# Tuning a minibinder against a HicB family antitoxin

The starting design is a 75-residue minibinder that lays one strand alongside a strand of its target, a bacterial HicB family antitoxin from a type II toxin-antitoxin system. All structures and outcomes here are computed, not measured.

Target sequence: MTTKSRPKSLRLTAEVWKEGSMYTAYCRELDLASCGRTIEEAWNNLREVFQIFLKETSQKGTLKELLAEAGLMDQGDRIGRPEHFIGHLELPLPS

Starting design: MREPKYLIYIIYVDGKLKGLLAINADPPELYSIAAYNRKLFEFYKEKLKEGKSPEEIFREYLEENGLKGEVREIR

Backbone model:
């Protein structure tokens, strides 16, 4: 009897910000970066370099080691940073 | 309209991936690059603005850091 496996996915965080006339995207967990003329373009370029990273490291047999070094763990349905909370702090500036 | 090609510049140290630069436009433009290893990404951005070719930039990075790398084309 074969057991169906669930697809695993990799959950990462990304930031996008404007630098001059361009946008930069950055994924801190894997140190991935990209540029784009729009937020969407920077985001898509980040996804593409990530896909290349996955293919290369998987073919070399080093993917698991690199993900573990980045603190990305098996969480069941996905691999990601455990107990990861993201928020913004708003603090008053001095007068 | 042709599909974009990627040129992939890769850096290994002792068999471990230490850098990757993907370029998906010909000619390359700032909006066409992405990387694993932010230091490599920033180095490439600066040198591309100076008008250097991707091959020149990658070789220069490798030499400055005492590294080895390879180039692949992907579709």
């Amino acid at each position: 009897m074969t057991t169906k496996s669930r697809p695993k996915s990799l959950r990462l965080t990304a930031e996008v910000w404007k630098e001059g006339s361009m946008y930069t995207a950055y994924c801190r967990e894997l140190d991935l970066a990209s540029c784009g003329r729009t937020i969407e373009e920077a985001w898509n370029n980040l996804r593409e370099v990530f896909q290349i990273f996955l293919k290369e490291t998987s073919q070399k047999g080093t993917l698991k080691e690199l993900l573990a070094e980045a603190g990305l763990m098996d969480q069941g349905d996905r691999i990601g940073r455990p107990e990861h909370f993201i928020g913004h702090l708003e603090l008053p500036l001095p007068s | 309209m042709r599909e974009p090609k990627y040129l992939i510049y890769i850096i290994y140290v002792d068999g471990k991936l230490k850098g990757l630069l993907a370029i998906n436009a010909d000619p390359p433009e700032l909006y066409s690059i992405a990387a694993y290893n932010r230091k490599l990404f920033e180095f490439y951005k600066e040198k591309l603005k100076e008008g250097k070719s991707p091959e020149e930039i990658f070789r220069e990075y490798l030499e400055e850091n005492g590294l080895k790398g390879e180039v692949r084309e992907i579709r």

The backbones of binder Ile33 and Ala35 hydrogen-bond to target Cys35 and Ala33. The binder's first helix rests on the target's sheet, while its strands meet a helical surface that includes target Glu48, Ile52, Phe53 and Glu56. Each candidate is made from the best design so far, called the baseline.

## A35K

What happens when lysine replaces Ala35 in the binder's third strand? The candidate ranks far worse, and alanine stays. Ala35 pairs with target Ala33 through its backbone, which lysine could do in principle, yet no reliable complex is predicted. The long, charged side chain may not fit beside the paired strands.

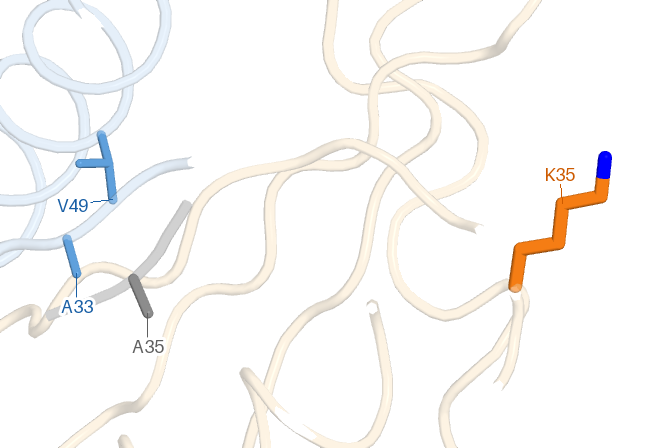
A35K laid onto the earlier pose near target Ala33 and Val49, with the old side chain gray, the new one orange and target residues blue. The close-ups each come from a single predicted structure, whose polar contacts are dashed; the text goes by what most predictions agree on, which may be fewer bonds.

## A34R

How does arginine fare one position earlier on that strand? It ranks better, and A34R enters the baseline. Alanine touched target Ser34, Asn45 and Val49. Arginine gives up Ser34 but keeps the others, adding a hydrogen bond to Asn45 and a salt bridge to target Glu48. Reaching these polar groups probably outweighs the packing that binder Tyr6 loses against Glu48.

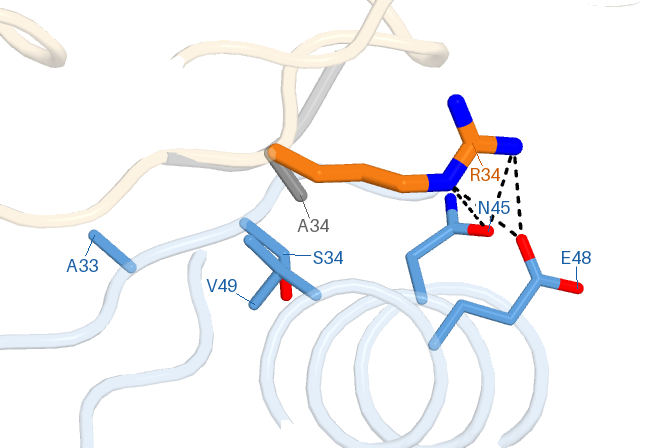
A34R with target Ala33, Ser34, Asn45, Glu48 and Val49.

## Y31V+N37R

What comes of valine and arginine in the loops flanking that strand? The pair is superior by the score and is carried forward. Binder Tyr31 lay against target Met22, Gly36, Arg37 and Glu41, whereas valine retains only Met22. Binder Asn37 merely grazed target Asp31, but arginine makes both a backbone hydrogen bond and a salt bridge with it.

Nearby, binder Glu29 gains a salt bridge to target Arg37, and binder Ser32 a hydrogen bond to target Glu41. The polar links plausibly help, though neither substitution can be credited alone.

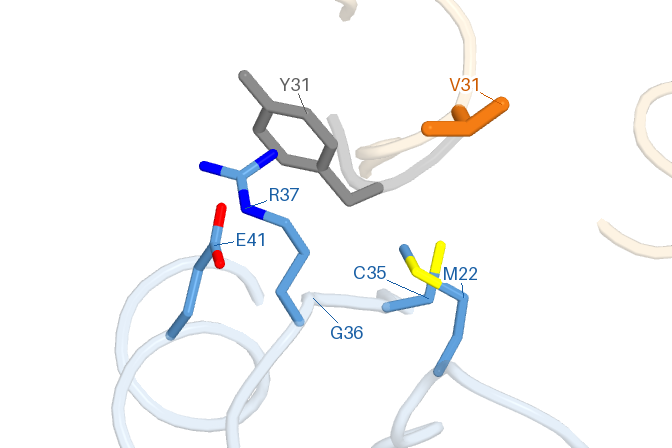
Y31V with target Met22, Cys35, Gly36, Arg37 and Glu41.

## R37A+F41L

Suppose binder Arg37 becomes alanine and Phe41, in the first helix, becomes leucine: what follows? The result ranks far worse and is dropped. Arginine held target Asp31, and the phenyl ring covered target Thr24, Ala33, Ser34 and Cys35. With both changed, the binder cannot be placed with confidence, and either loss could contribute.

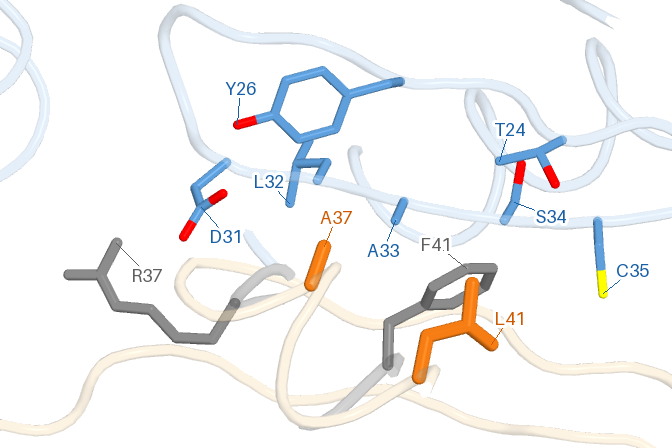
R37A+F41L laid onto the earlier pose, with target Thr24, Tyr26, Asp31, Leu32, Ala33, Ser34 and Cys35.

## L17S

What does serine do in place of Leu17 on the binder's second strand? It is far inferior by the score, so leucine remains. Leu17 nestles against target Phe53 and Thr57, while the serine candidate has no dependable predicted placement. A small polar group is probably a poor cover for that largely nonpolar patch.

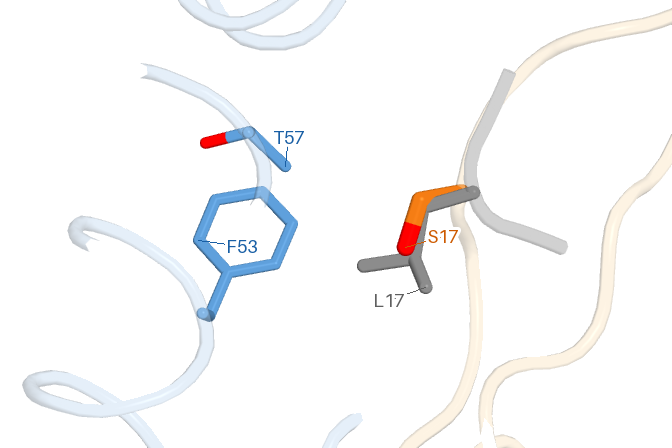
L17S with target Phe53 and Thr57.

## I33M

How does methionine compare with isoleucine at binder loop position 33? It ranks worse and is not kept. The backbone hydrogen bond to target Cys35 survives, but the packing against that residue disappears. Binder Phe41 also loses target Thr24, although binder Arg34 picks up target Ser34. Branched isoleucine may seat this loop better than flexible methionine does.

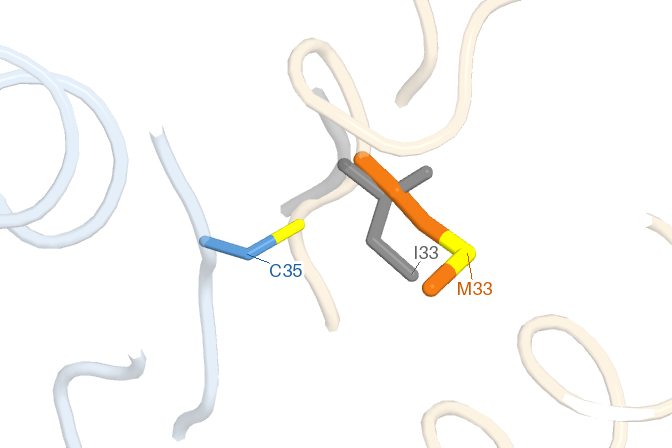
I33M beside target Cys35.

## K16V+L20F

Where does a candidate land with valine at 16 and phenylalanine at 20, both on the binder's second strand? It ranks better and becomes the baseline. Valine forfeits lysine's salt bridges to target Glu65 and Glu69 and only brushes target Leu66. Leu20 reached just Ile52 on the target, whereas phenylalanine spans Val49, Ile52 and Phe53.

Binder Ile74 also gains target Ile52 as binder Ile8 eases away, and binder Arg75 adds a backbone hydrogen bond to target Lys55. Fuller coverage of the hydrophobic patch is a likely explanation, though the two substitutions are not separated here.

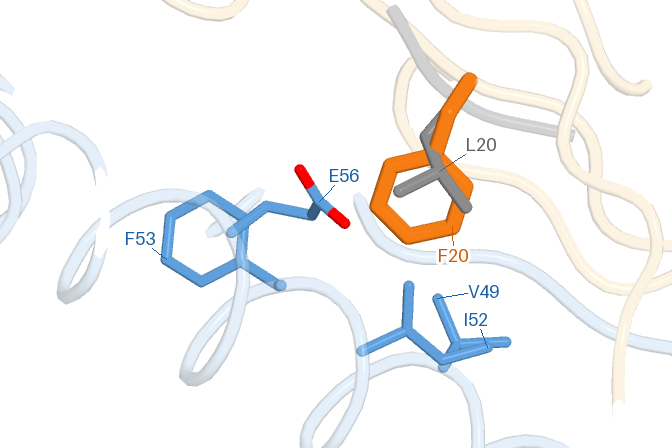
L20F with target Val49, Ile52, Phe53 and Glu56.

## K45R

Does it matter whether lysine or arginine occupies position 45 in the binder's first helix? The two rank about the same, and the baseline keeps lysine. Both form a salt bridge with target Glu19. Arginine adds a hydrogen bond to target Thr24, while the one from binder Arg75 to target Lys55 is lost. Either positive side chain seems adequate.

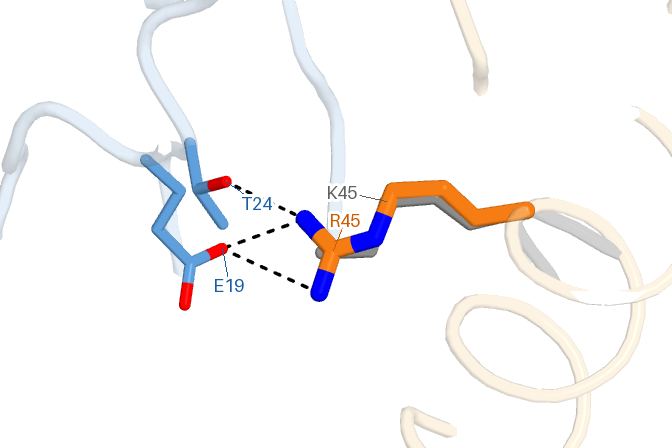
K45R with target Glu19 and Thr24.

## V31Y+R37N

What if binder loop positions 31 and 37 return to their starting residues? The reversal ranks worse, so valine and arginine stay. Tyrosine touches and hydrogen-bonds to target Arg37, but binder Glu29 loses its salt bridge to that residue. Asparagine makes only faint contact with target Asp31, without arginine's backbone bond or salt bridge. This again suggests that the charge pairs are worth more than the tyrosine's added contact.

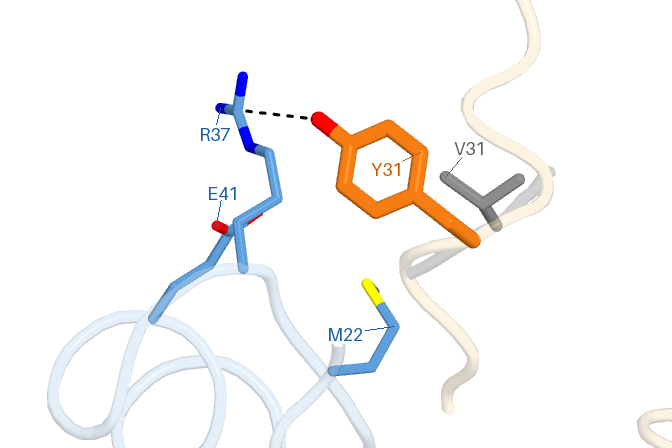
V31Y with target Met22, Arg37 and Glu41.

## F20Y+I33Y

How does the binder respond to tyrosines at strand position 20 and loop position 33? This candidate is far inferior by the score and is set aside. Phe20 covered target Val49, Ile52 and Phe53, and Ile33 lay against target Cys35, but now no trustworthy arrangement emerges. A buried hydroxyl at 20, excess bulk at 33, or both could be responsible.

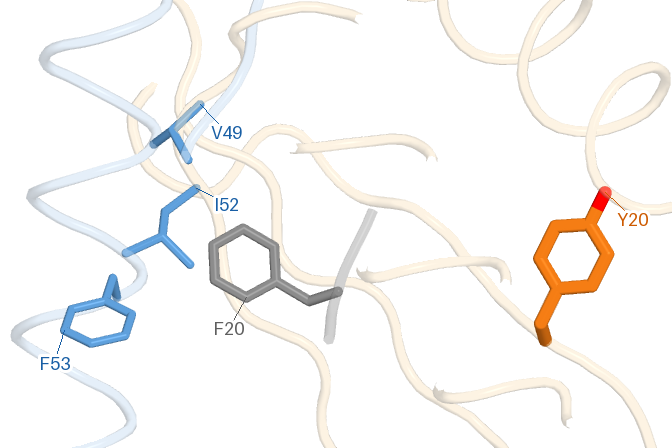
F20Y laid onto the earlier pose, with target Val49, Ile52 and Phe53.

## L17T

What about threonine, a residue common in strands, at binder position 17? It ranks worse, leaving leucine in place. Threonine trades contact with target Phe53 and Thr57 for packing and a hydrogen bond with target Glu56, while binder Tyr12 loses its own bond to Glu56. A new salt bridge from binder Lys18 to target Glu69 apparently does not compensate. Together with serine, this points to a need for nonpolar bulk.

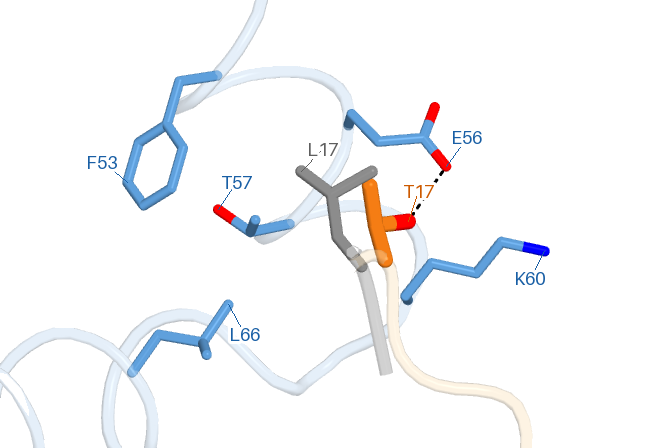
L17T with target Phe53, Glu56, Thr57, Lys60 and Leu66.

## I8L

What changes when Ile8, on the binder's first strand, becomes its isomer leucine? The ranking is essentially unchanged, and isoleucine is retained. Leucine settles against target Ile52 and Glu56, which isoleucine only skims, while binder Arg75 loses its bond to target Lys55. Closer local packing need not improve the whole design.

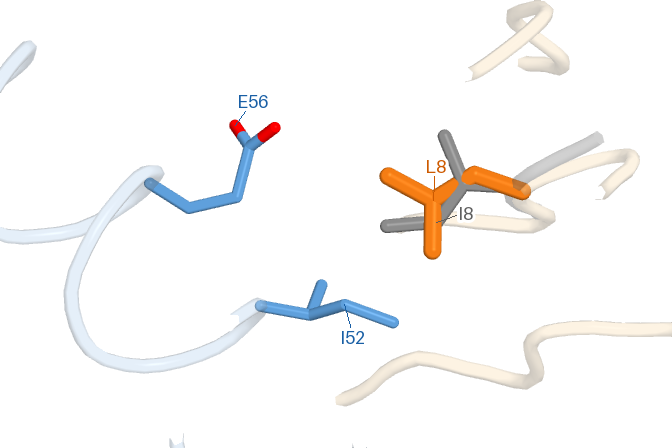
I8L with target Ile52 and Glu56.

## I33F+R37F

How do phenylalanines fare at binder loop positions 33 and 37? They rank far worse, and neither is adopted. Both positions keep their backbone hydrogen bonds, and Phe33 still rests on target Cys35. The visible loss is the salt bridge to target Asp31, which an uncharged ring cannot form. That may contribute, but the contacts do not clearly explain so large a drop.

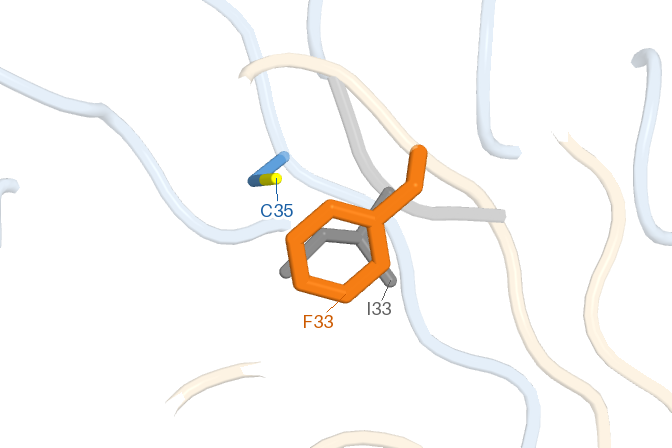
I33F beside target Cys35.

## F20P

What is the effect of proline at position 20 of the binder's second strand? The candidate ranks far worse and is discarded. The ring that covered target Val49, Ile52 and Phe53 is gone, and the prediction finds no convincing complex. Proline also lacks a backbone amide hydrogen and restricts backbone shape, so it may disturb the strand itself.

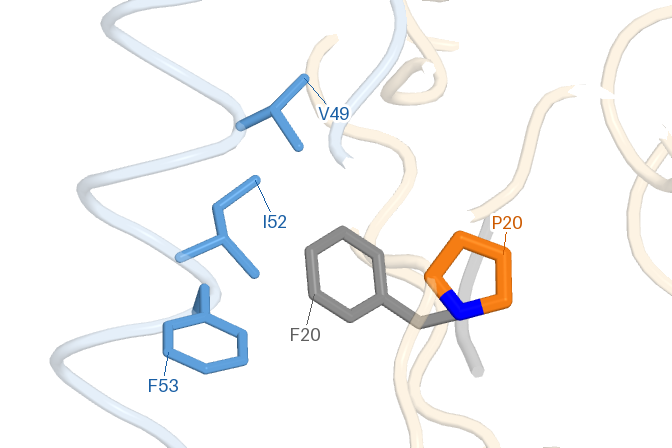
F20P laid onto the earlier pose, with target Val49, Ile52 and Phe53.

## F20I

And how does isoleucine do at the same position? It is inferior by the score, so phenylalanine stays. Isoleucine holds target Ile52 and Phe53 but misses Val49. Contacts shift elsewhere too, with binder Tyr6 losing target Ile52 and binder Tyr36 gaining target Leu30. Since isoleucine is hydrophobic and suits strands, the ring's advantage probably lies in its reach and shape.

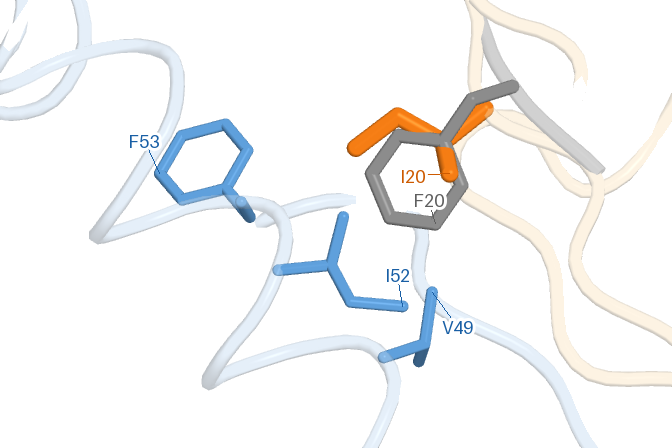
F20I with target Val49, Ile52 and Phe53.

## F41L

What does leucine at binder helix position 41 do on its own? It ranks worse, and the baseline stands. Of target Thr24, Ala33, Ser34 and Cys35, leucine reaches only Ala33, suggesting that this stretch of sheet suits a broad, flat ring. The drop is smaller than for R37A+F41L, which hints that losing binder Arg37 also mattered there, although the baselines differ.

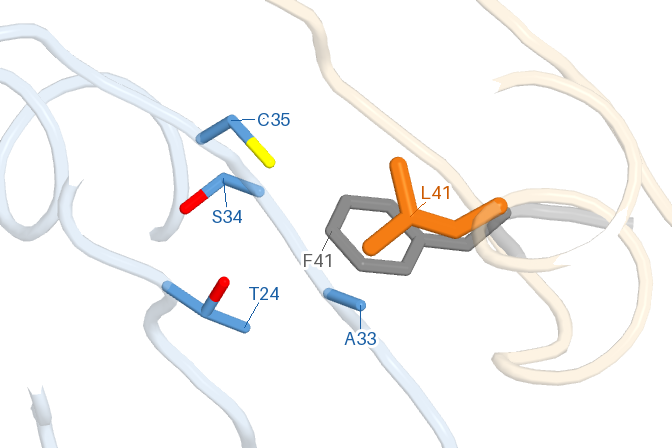
F41L with target Thr24, Ala33, Ser34 and Cys35.

## The design with K16V+L20F+Y31V+A34R+N37R

The best design overall carries these five substitutions. It ranks far better than the start, and its interface is predicted with confidence.

Final design: MREPKYLIYIIYVDGVLKGFLAINADPPELVSIRAYRRKLFEFYKEKLKEGKSPEEIFREYLEENGLKGEVREIR

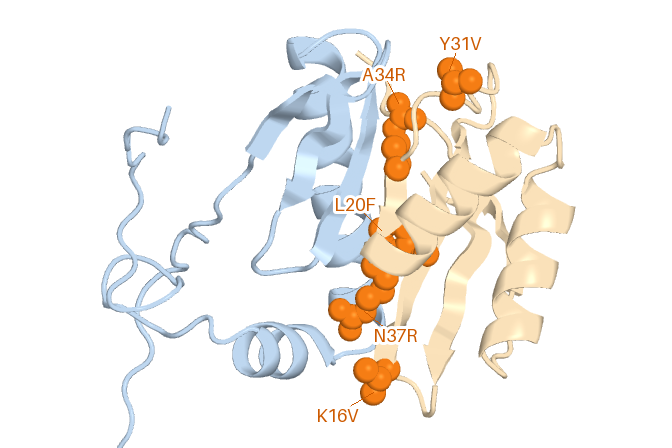
The whole final complex, with the target pale blue, the binder pale orange and side chains that differ from the start as orange spheres.

## What this target wants from a binder

The predictions favor a binder whose backbone pairs with target Cys35, Ala33 and Asp31, using isoleucine at binder position 33, a small alanine at 35 and arginine at 37. Positive side chains suit the target's acidic residues: binder Arg34 meets Glu48, binder Arg37 meets Asp31, and lysine or arginine at 45 meets Glu19. They also favor broad nonpolar coverage, with binder Leu17 and Phe20 on the helical patch around target Phe53, and binder Phe41 on the sheet. The valines at binder positions 16 and 31 arrived with partners, so their own value is unknown.

The predictions argue against small polar residues at binder position 17, proline or smaller aliphatic side chains at 20, methionine at 33, lysine at 35 and leucine at 41. Aromatic rings at 33, tyrosine at 20 and removal of the arginine at 37 also look unfavorable, though that evidence comes only from paired substitutions.